Side-chain changes in a nanobody against a PepSY domain protein

The target was a PepSY domain-containing protein from Hyphomicrobium, possibly a single domain of it. Its modelled site consisted mainly of helix and beta strand, with a mix of hydrophobic, polar and charged side chains.

Target sequence: MHRLHRRCTFAAALFAMLAGGFAHADDVGPETAKRLLSEGRIKPLSEILDAVRSQVAGEMLEVELELEKTGYVYELKLLRPDGKVQEIEADAASGKILKIEDDD

Starting nanobody (VHH) sequence: EVQLQASGGGLVQAGGSLRLSCAASGSVSNIYEMAWYRQSPGKERELVAKSNSEGNSVADSVKGRFTISNDAAKNTVDLQMNSLKPEDTAVYYCNAVTLDTSTSPYKFIFVWGQGTQVTVSS

Folding the sequences together gives this model.
Amino acid sequence: MHRLHRRCTFAAALFAMLAGGFAHADDVGPETAKRLLSEGRIKPLSEILDAVRSQVAGEMLEVELELEKTGYVYELKLLRPDGKVQEIEADAASGKILKIEDDD
Amino acid sequence: EVQLQASGGGLVQAGGSLRLSCAASGSVSNIYEMAWYRQSPGKERELVAKSNSEGNSVADSVKGRFTISNDAAKNTVDLQMNSLKPEDTAVYYCNAVTLDTSTSPYKFIFVWGQGTQVTVSS
């Protein structure tokens, strides 16, 4: 994994974590995420965060990029003001919110 | 990992100014975005300003009054708040979106600094 150069502004780099080896085959590693971004096949993380912030209230906890049967998906967890954790899936290619689900 | 230290809050009269500062330390090369949020009593925490590779922006409610700036050499983001109003009274939080490499699998996580109180009296 290559670090992006530090400059006067924070670098826009999409890093995705690979989920533990055999547990979730649909998790995407940093090298694959970087390639997909450079090829224009996924939206950058910053765009996904903006879209989610405009639609959903709460404190974001974590984000993963995963490959699902329907394509690449950003999976987000956030803590709502009422204390419930909400799971959000966004299509990585289009940036559209696919699913908002309470994680009771 | 990344740690955030916020400073600069306080009590100010309406029309006054304050500057908040947030210094990042640790694995700062893993930061993708830094932001300021605020939370008033009984309200949701709201984004006030952010700085990332696409540039800087502020929320519509503070446009023209607040400015975010960064200093990559110091790994800081500052929120300059001018023309303060009583409705700007809130706890202000610094935030970073960062890659957490301490877990397997790696995740993008949201790191928060301590809140700092800003009180604007009329």
């Amino acid at each position: 994994m290559h670090r992006l150069h530090r400059r006067c502004t924070f670098a826009a780099a999409l890093f995705a974590m690979l989920a533990g080896g055999f547990a979730h085959a649909d998790d995407v590693g940093p090298e694959t995420a970087k390639r997909l971004l450079s090829e224009g096949r996924i939206k950058p993380l910053s765009e996904i965060l903006d879209a989610v912030r405009s639609q959903v209230a709460g404190e974001m906890l974590e984000v993963e990029l995963e490959l699902e049967k329907t394509g690449y998906v950003y999976e987000l967890k956030l803590l709502r003001p009422d204390g419930k954790v909400q799971e959000i899936e966004a299509d990585a290619a289009s940036g559209k919110i696919l699913k908002i689900e309470d994680d009771d | 990992e990344v740690q955030l230290q916020a400073s600069g809050g306080g009590l100010v009269q309406a029309g006054g100014s304050l500057r908040l500062s947030c210094a990042a330390s640790g694995s700062v090369s893993n930061i993708y975005e830094m932001a300021w949020y605020r939370q008033s009593p009984g309200k949701e925490r709201e984004l006030v300003a952010k700085s990332n590779s696409e540039g800087n922006s502020v929320a519509d409610s503070v446009k023209g009054r607040f400015t975010i700036s960064n200093d990559a050499a110091k790994n800081t983001v500052d929120l300059q708040m001018n023309s303060l109003k009583p409705e700007d009274t809130a706890v202000y939080y610094c935030n970073a979106v960062t890659l957490d490499t301490s877990t397997s699998p790696y995740k993008f996580i949201f790191v928060w600094g301590q809140g700092t109180q800003v009180t604007v009296s009329s």

Nothing was measured in a lab: every structure and every effect came from a computational prediction. Each variant was compared with the baseline, meaning the best design up to that point. Residues were numbered sequentially along each chain, not by an antibody scheme.

The first variant, Val28Thr in the binder's CDR1, left predicted affinity about the same. Threonine has much the shape of valine, with a hydroxyl in place of one methyl group. Neither this variant nor the starting design could be placed reliably on the target, so there were no contacts to interpret.

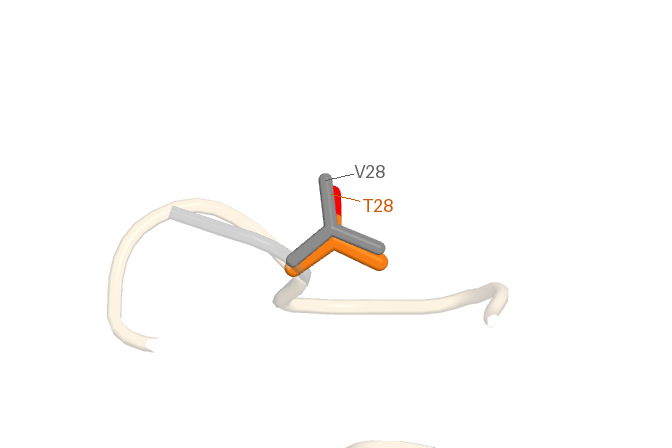
Val28Thr, with the old binder laid onto the new pose; old side chains are gray, new ones orange and target residues blue, though none is near enough to appear here. Here and below, any dashes link polar atoms that lie close in one sampled model; a bond that most other predictions lack is treated as absent in the text.

Phe108Leu, in CDR3, was predicted to weaken binding. The side chain stayed hydrophobic but lost its aromatic ring. The ring may have mattered, although both poses were too uncertain to show how.

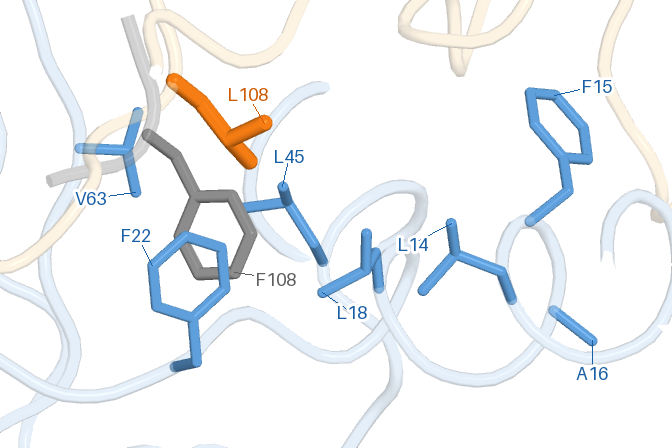
Phe108Leu, with target residues including Phe15, Leu45 and Val63.

Ser53Asp in CDR2 and Phe110Tyr in CDR3 together gave a poorer predicted binder. One added a negative charge and the other a hydroxyl. With no dependable pose, this variant alone could not assign the loss to either.

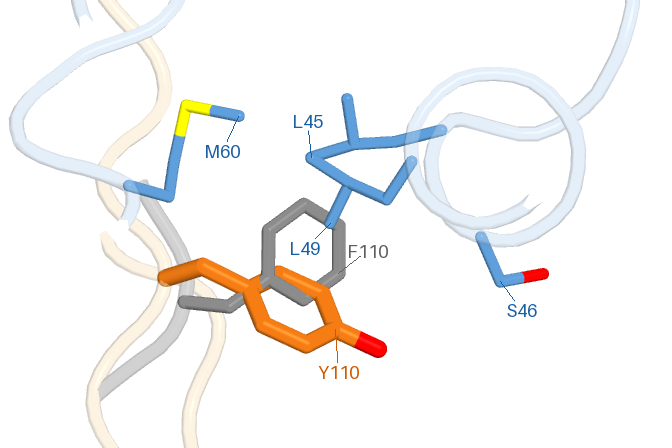
Phe110Tyr from the paired change, old binder laid onto the new pose, with target Leu45, Ser46, Leu49 and Met60.

With Phe108Ile, predicted affinity decreased. The pose was again unresolved, but two aliphatic replacements had now fared worse than phenylalanine, suggesting that hydrophobicity alone was not enough at this position.

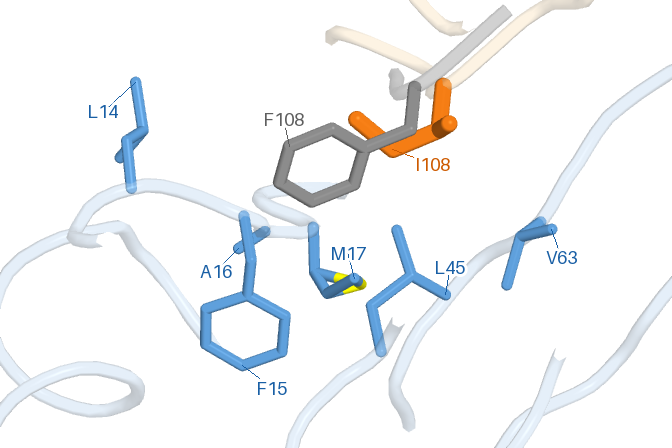
Phe108Ile, with target residues including Met17, Leu45 and Val63.

Ser29Glu, in CDR1, made little difference to predicted binding. The glutamate only grazed target Arg3 and Arg7. Opposite charges can attract, but these formed no salt bridge, and the change was not kept.

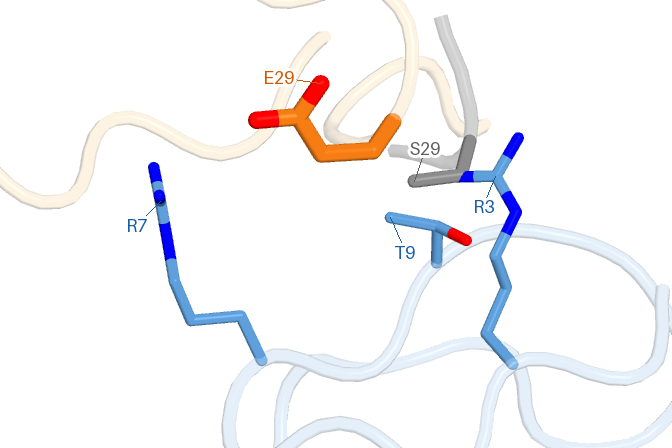
Ser29Glu, with target Arg3, Arg7 and Thr9.

Phe110Tyr on its own was expected to hurt. The added hydroxyl was thus unfavorable even without Ser53Asp, whose own effect remained unknown. Burying a hydroxyl without a partner is costly, but no trustworthy pose confirmed that explanation here.

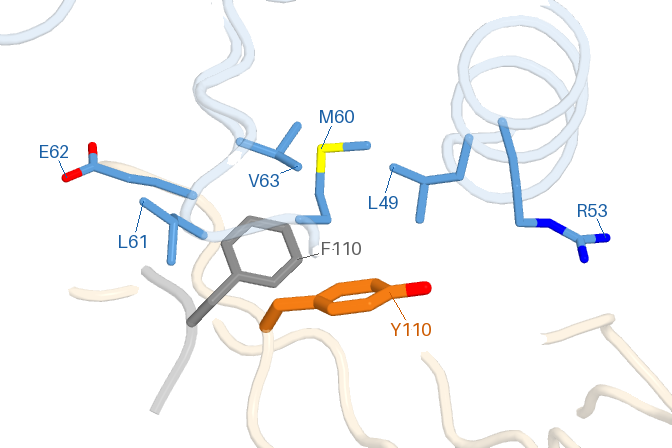
Phe110Tyr alone, with target Leu49, Arg53 and Met60 through Val63.

Lys107Glu, in CDR3, decreased predicted affinity. Reversing the charge would be unfavorable if the lysine faced acidic target residues, though that remained an inference while the binder's placement was uncertain.

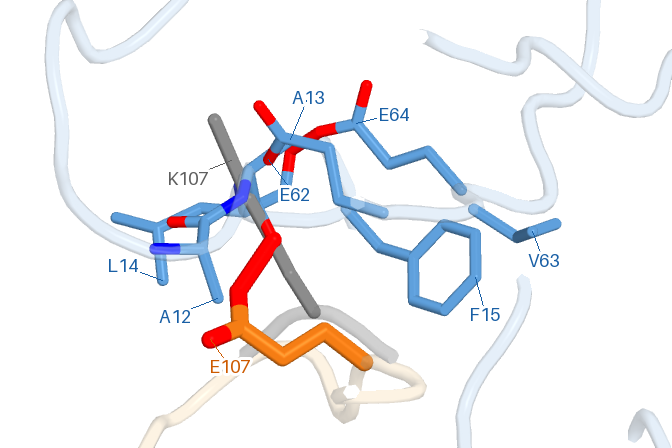
Lys107Glu, with target residues including Glu62, Val63 and Glu64.

Ser29Asp was predicted to be roughly neutral, and it produced no settled pose. Neither the shorter nor the longer acidic side chain had offered an advantage over serine at this CDR1 position.

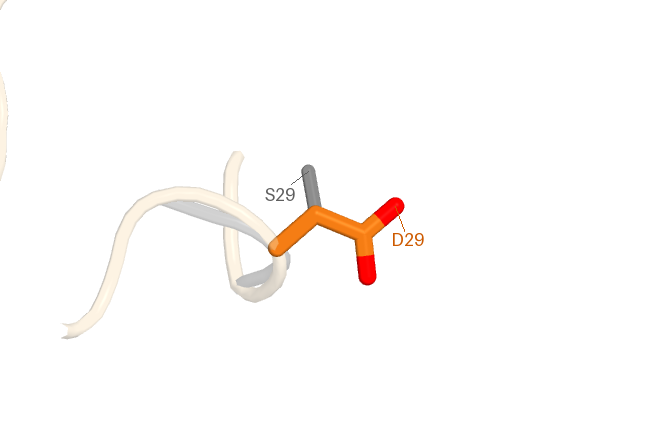
Ser29Asp, old binder laid onto the new pose, with no target residue in range.

Tyr32Met, in CDR1, made a poorer predicted binder. A flexible, nonpolar chain replaced an aromatic ring and its hydroxyl, but there were no reliable contacts to explain the result.

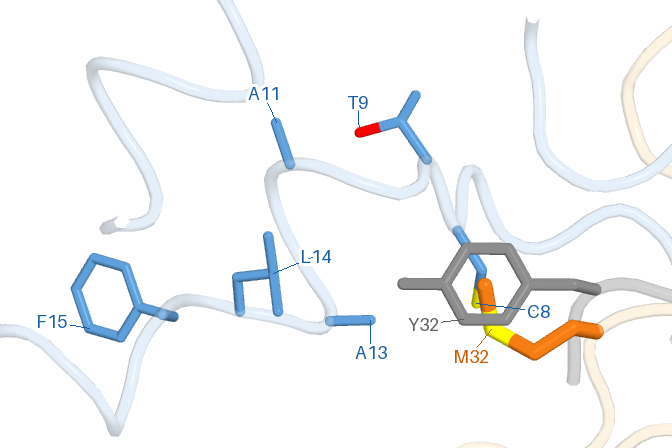
Tyr32Met, with target residues including Cys8, Thr9 and Phe15.

After Ile109Met in CDR3, predicted affinity was essentially unchanged. Exchanging a branched hydrophobic side chain for an unbranched one did not resolve where the binder sat.

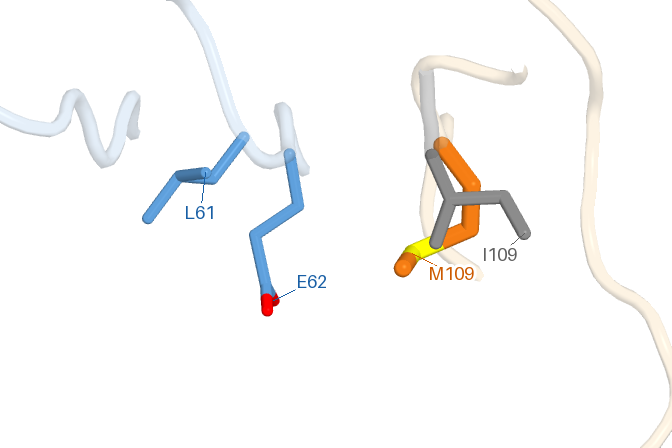
Ile109Met, old binder laid onto the new pose, with target Leu61 and Glu62.

Tyr32Val was predicted to weaken binding. Like methionine, valine removed both the ring and the polar group, and the uncertain poses could not show whether either loss was responsible.

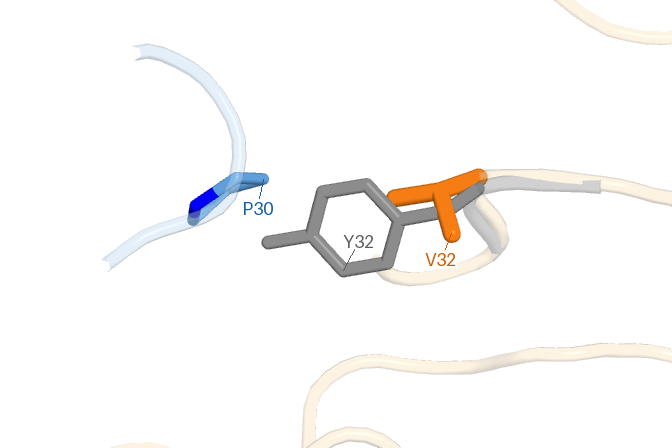
Tyr32Val, old binder laid onto the new pose, with target Pro30.

Val97Asp, at the base of CDR3, was expected to hurt. A carboxylate is costly to shield from water, so it may have been ill suited to a hydrophobic position, although no firm pose supported this. The starting design was still the baseline.

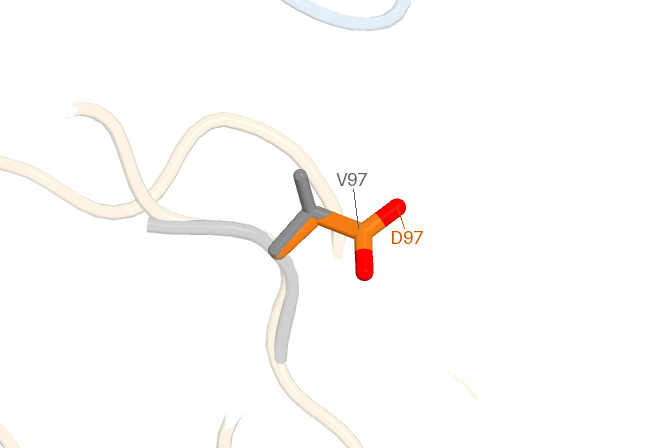
Val97Asp, old binder laid onto the new pose, with no target residue nearby.

Thr103Met, in CDR3, increased predicted affinity and entered the baseline. The complex could now be modelled with confidence, yet the methionine made no consistent contact with the target. Its contacts therefore did not explain the gain; an effect on loop conformation was one possibility.

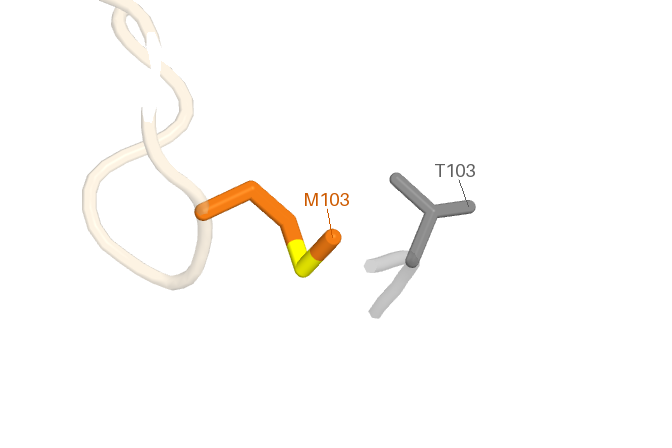
Thr103Met, old binder laid onto the new pose, with no target residue close enough to draw.

Asn30Asp, in CDR1, was predicted to weaken binding greatly. The asparagine had no regular partner on the target, yet replacing its amide with a similarly sized carboxylate left the pose uncertain again. Direct contacts could not account for this, and the charge may have acted through the loop or at longer range.

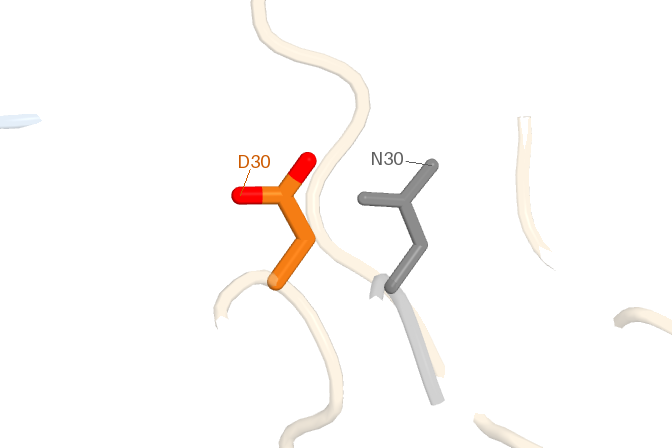
Asn30Asp, with no target residue in range.

Tyr32Asn in CDR1 and Glu54Leu in CDR2 together made a better predicted binder, and both were carried forward. Binder Tyr32 had rested against target Leu45 and Ser46 and hydrogen-bonded to the Ser46 backbone, whereas the smaller asparagine only brushed those helix residues. Binder Glu54 had hydrogen-bonded to target Ser46, while the leucine lay against Ser46 and Glu47. Removing a negative charge beside Glu47 may have been favorable.

The interface also shifted elsewhere. Binder Val97 gained contact with target Leu49, binder Phe110 lost both its contact with Leu49 and its backbone hydrogen bond to target Leu61, and binder Glu44 left target Ala57. Neither change was tested alone, so the credit belonged to the pair.

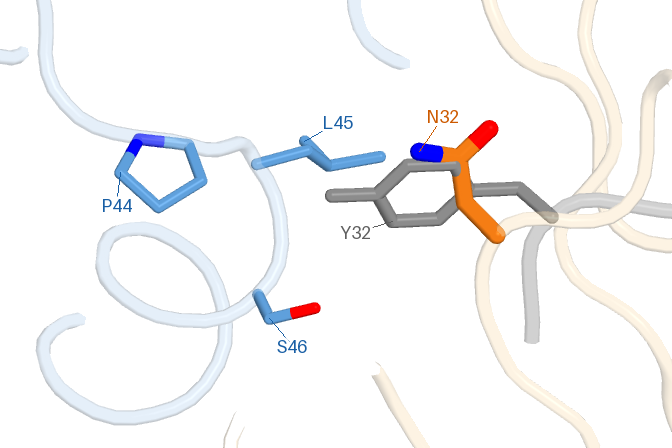
Tyr32Asn from the paired change, with target Pro44, Leu45 and Ser46.

With Phe110Val, predicted affinity decreased. The phenylalanine had spanned target Met60, Leu61, Glu62 and Val63 along a strand, while valine reached only Met60 and Leu61. Elsewhere, binder Asn32 gained a hydrogen bond to target Ser46, and binder Pro105 lost contact with target Asp27. Together with the tyrosine result, this suggested that position 110 suited a large side chain without a polar tip.

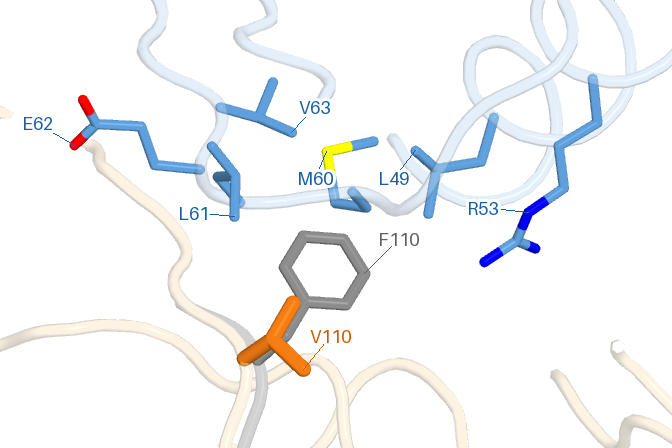
Phe110Val, with target Leu49, Arg53 and Met60 through Val63.

Phe108Leu, repeated on the current baseline, gave a far poorer predicted binder. The phenylalanine had pressed against target Leu45 while its backbone hydrogen-bonded to that of target Val63; with leucine, the binder could no longer be placed reliably. Leucine has the same backbone groups, so the ring plausibly helped hold this stretch of CDR3 in position. That reading also fitted the earlier leucine and isoleucine results.

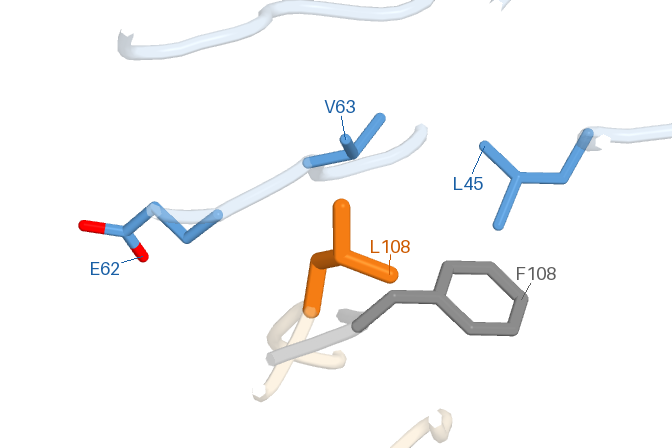
Phe108Leu, laid onto the earlier design's pose, with target Leu45, Glu62 and Val63.

Pro105Arg, in CDR3, was predicted to strengthen binding greatly and was kept. Proline had lain against target Asp27 and Glu64, whereas arginine formed a salt bridge with Glu64. Binder Asn52 also gained a hydrogen bond to target Ser46, and binder Phe110 regained target Leu49. A long, positive side chain probably suited this acidic strand, though releasing proline's backbone constraint may also have contributed.

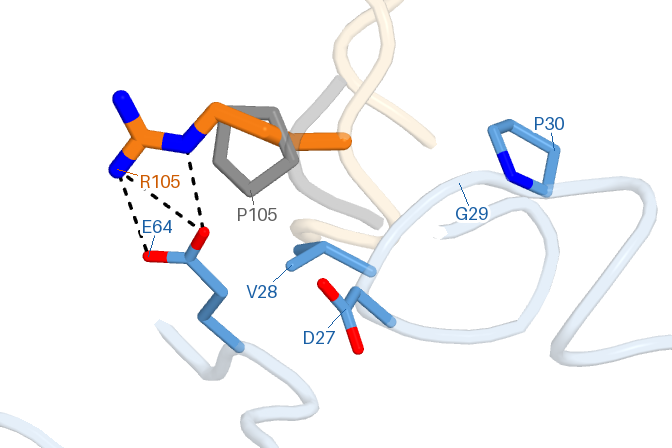
Pro105Arg, with target Asp27 through Pro30 and Glu64.

The best design overall carried Tyr32Asn, Glu54Leu, Thr103Met and Pro105Arg. It was a far better predicted binder than the start, with a confidently modelled interface.

Final sequence: EVQLQASGGGLVQAGGSLRLSCAASGSVSNINEMAWYRQSPGKERELVAKSNSLGNSVADSVKGRFTISNDAAKNTVDLQMNSLKPEDTAVYYCNAVTLDTSMSRYKFIFVWGQGTQVTVSS

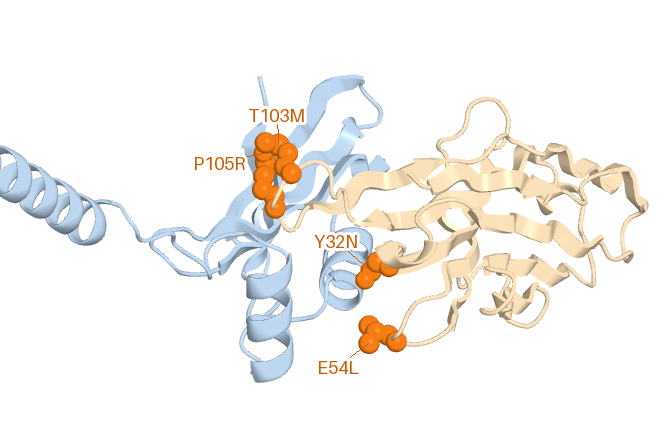
The whole final complex, with the target pale blue, the binder pale orange and the side chains that differ from the start as orange spheres.

For this target, the predictions favored a CDR3 that ran along the target strand, backbone to backbone. Binder Tyr106 made such hydrogen bonds with target Val28 and Leu65 while packing against Pro30, Ala33 and Leu65, and binder Phe108 paired with target Val63. Phenylalanine was preferred over every replacement tried at binder positions 108 and 110, where it reached target Leu45 and Leu49, respectively. Positive side chains were favored at 105 and 107, forming salt bridges with target Glu64 and Glu62. Hydrophobic Val97 of the binder also met target Leu49.

Along the target helix, the favored design placed Asn32 and Asn52 in hydrogen bonds with target Ser46, and Leu54 against target Ser46 and Glu47. Binder Glu33 and Lys50 formed salt bridges with target Arg53 and Asp50, though those binder positions were never varied. Methionine was favored at binder position 103 despite having no lasting contact.

The predictions argued against acidic residues at binder positions 30, 97 and 107, leucine or isoleucine at 108, tyrosine or valine at 110 and, at least in the starting design, methionine or valine at 32. Overall, they favored aromatic rings on the hydrophobic surface between helix and strand, with positive charges facing the strand's glutamates.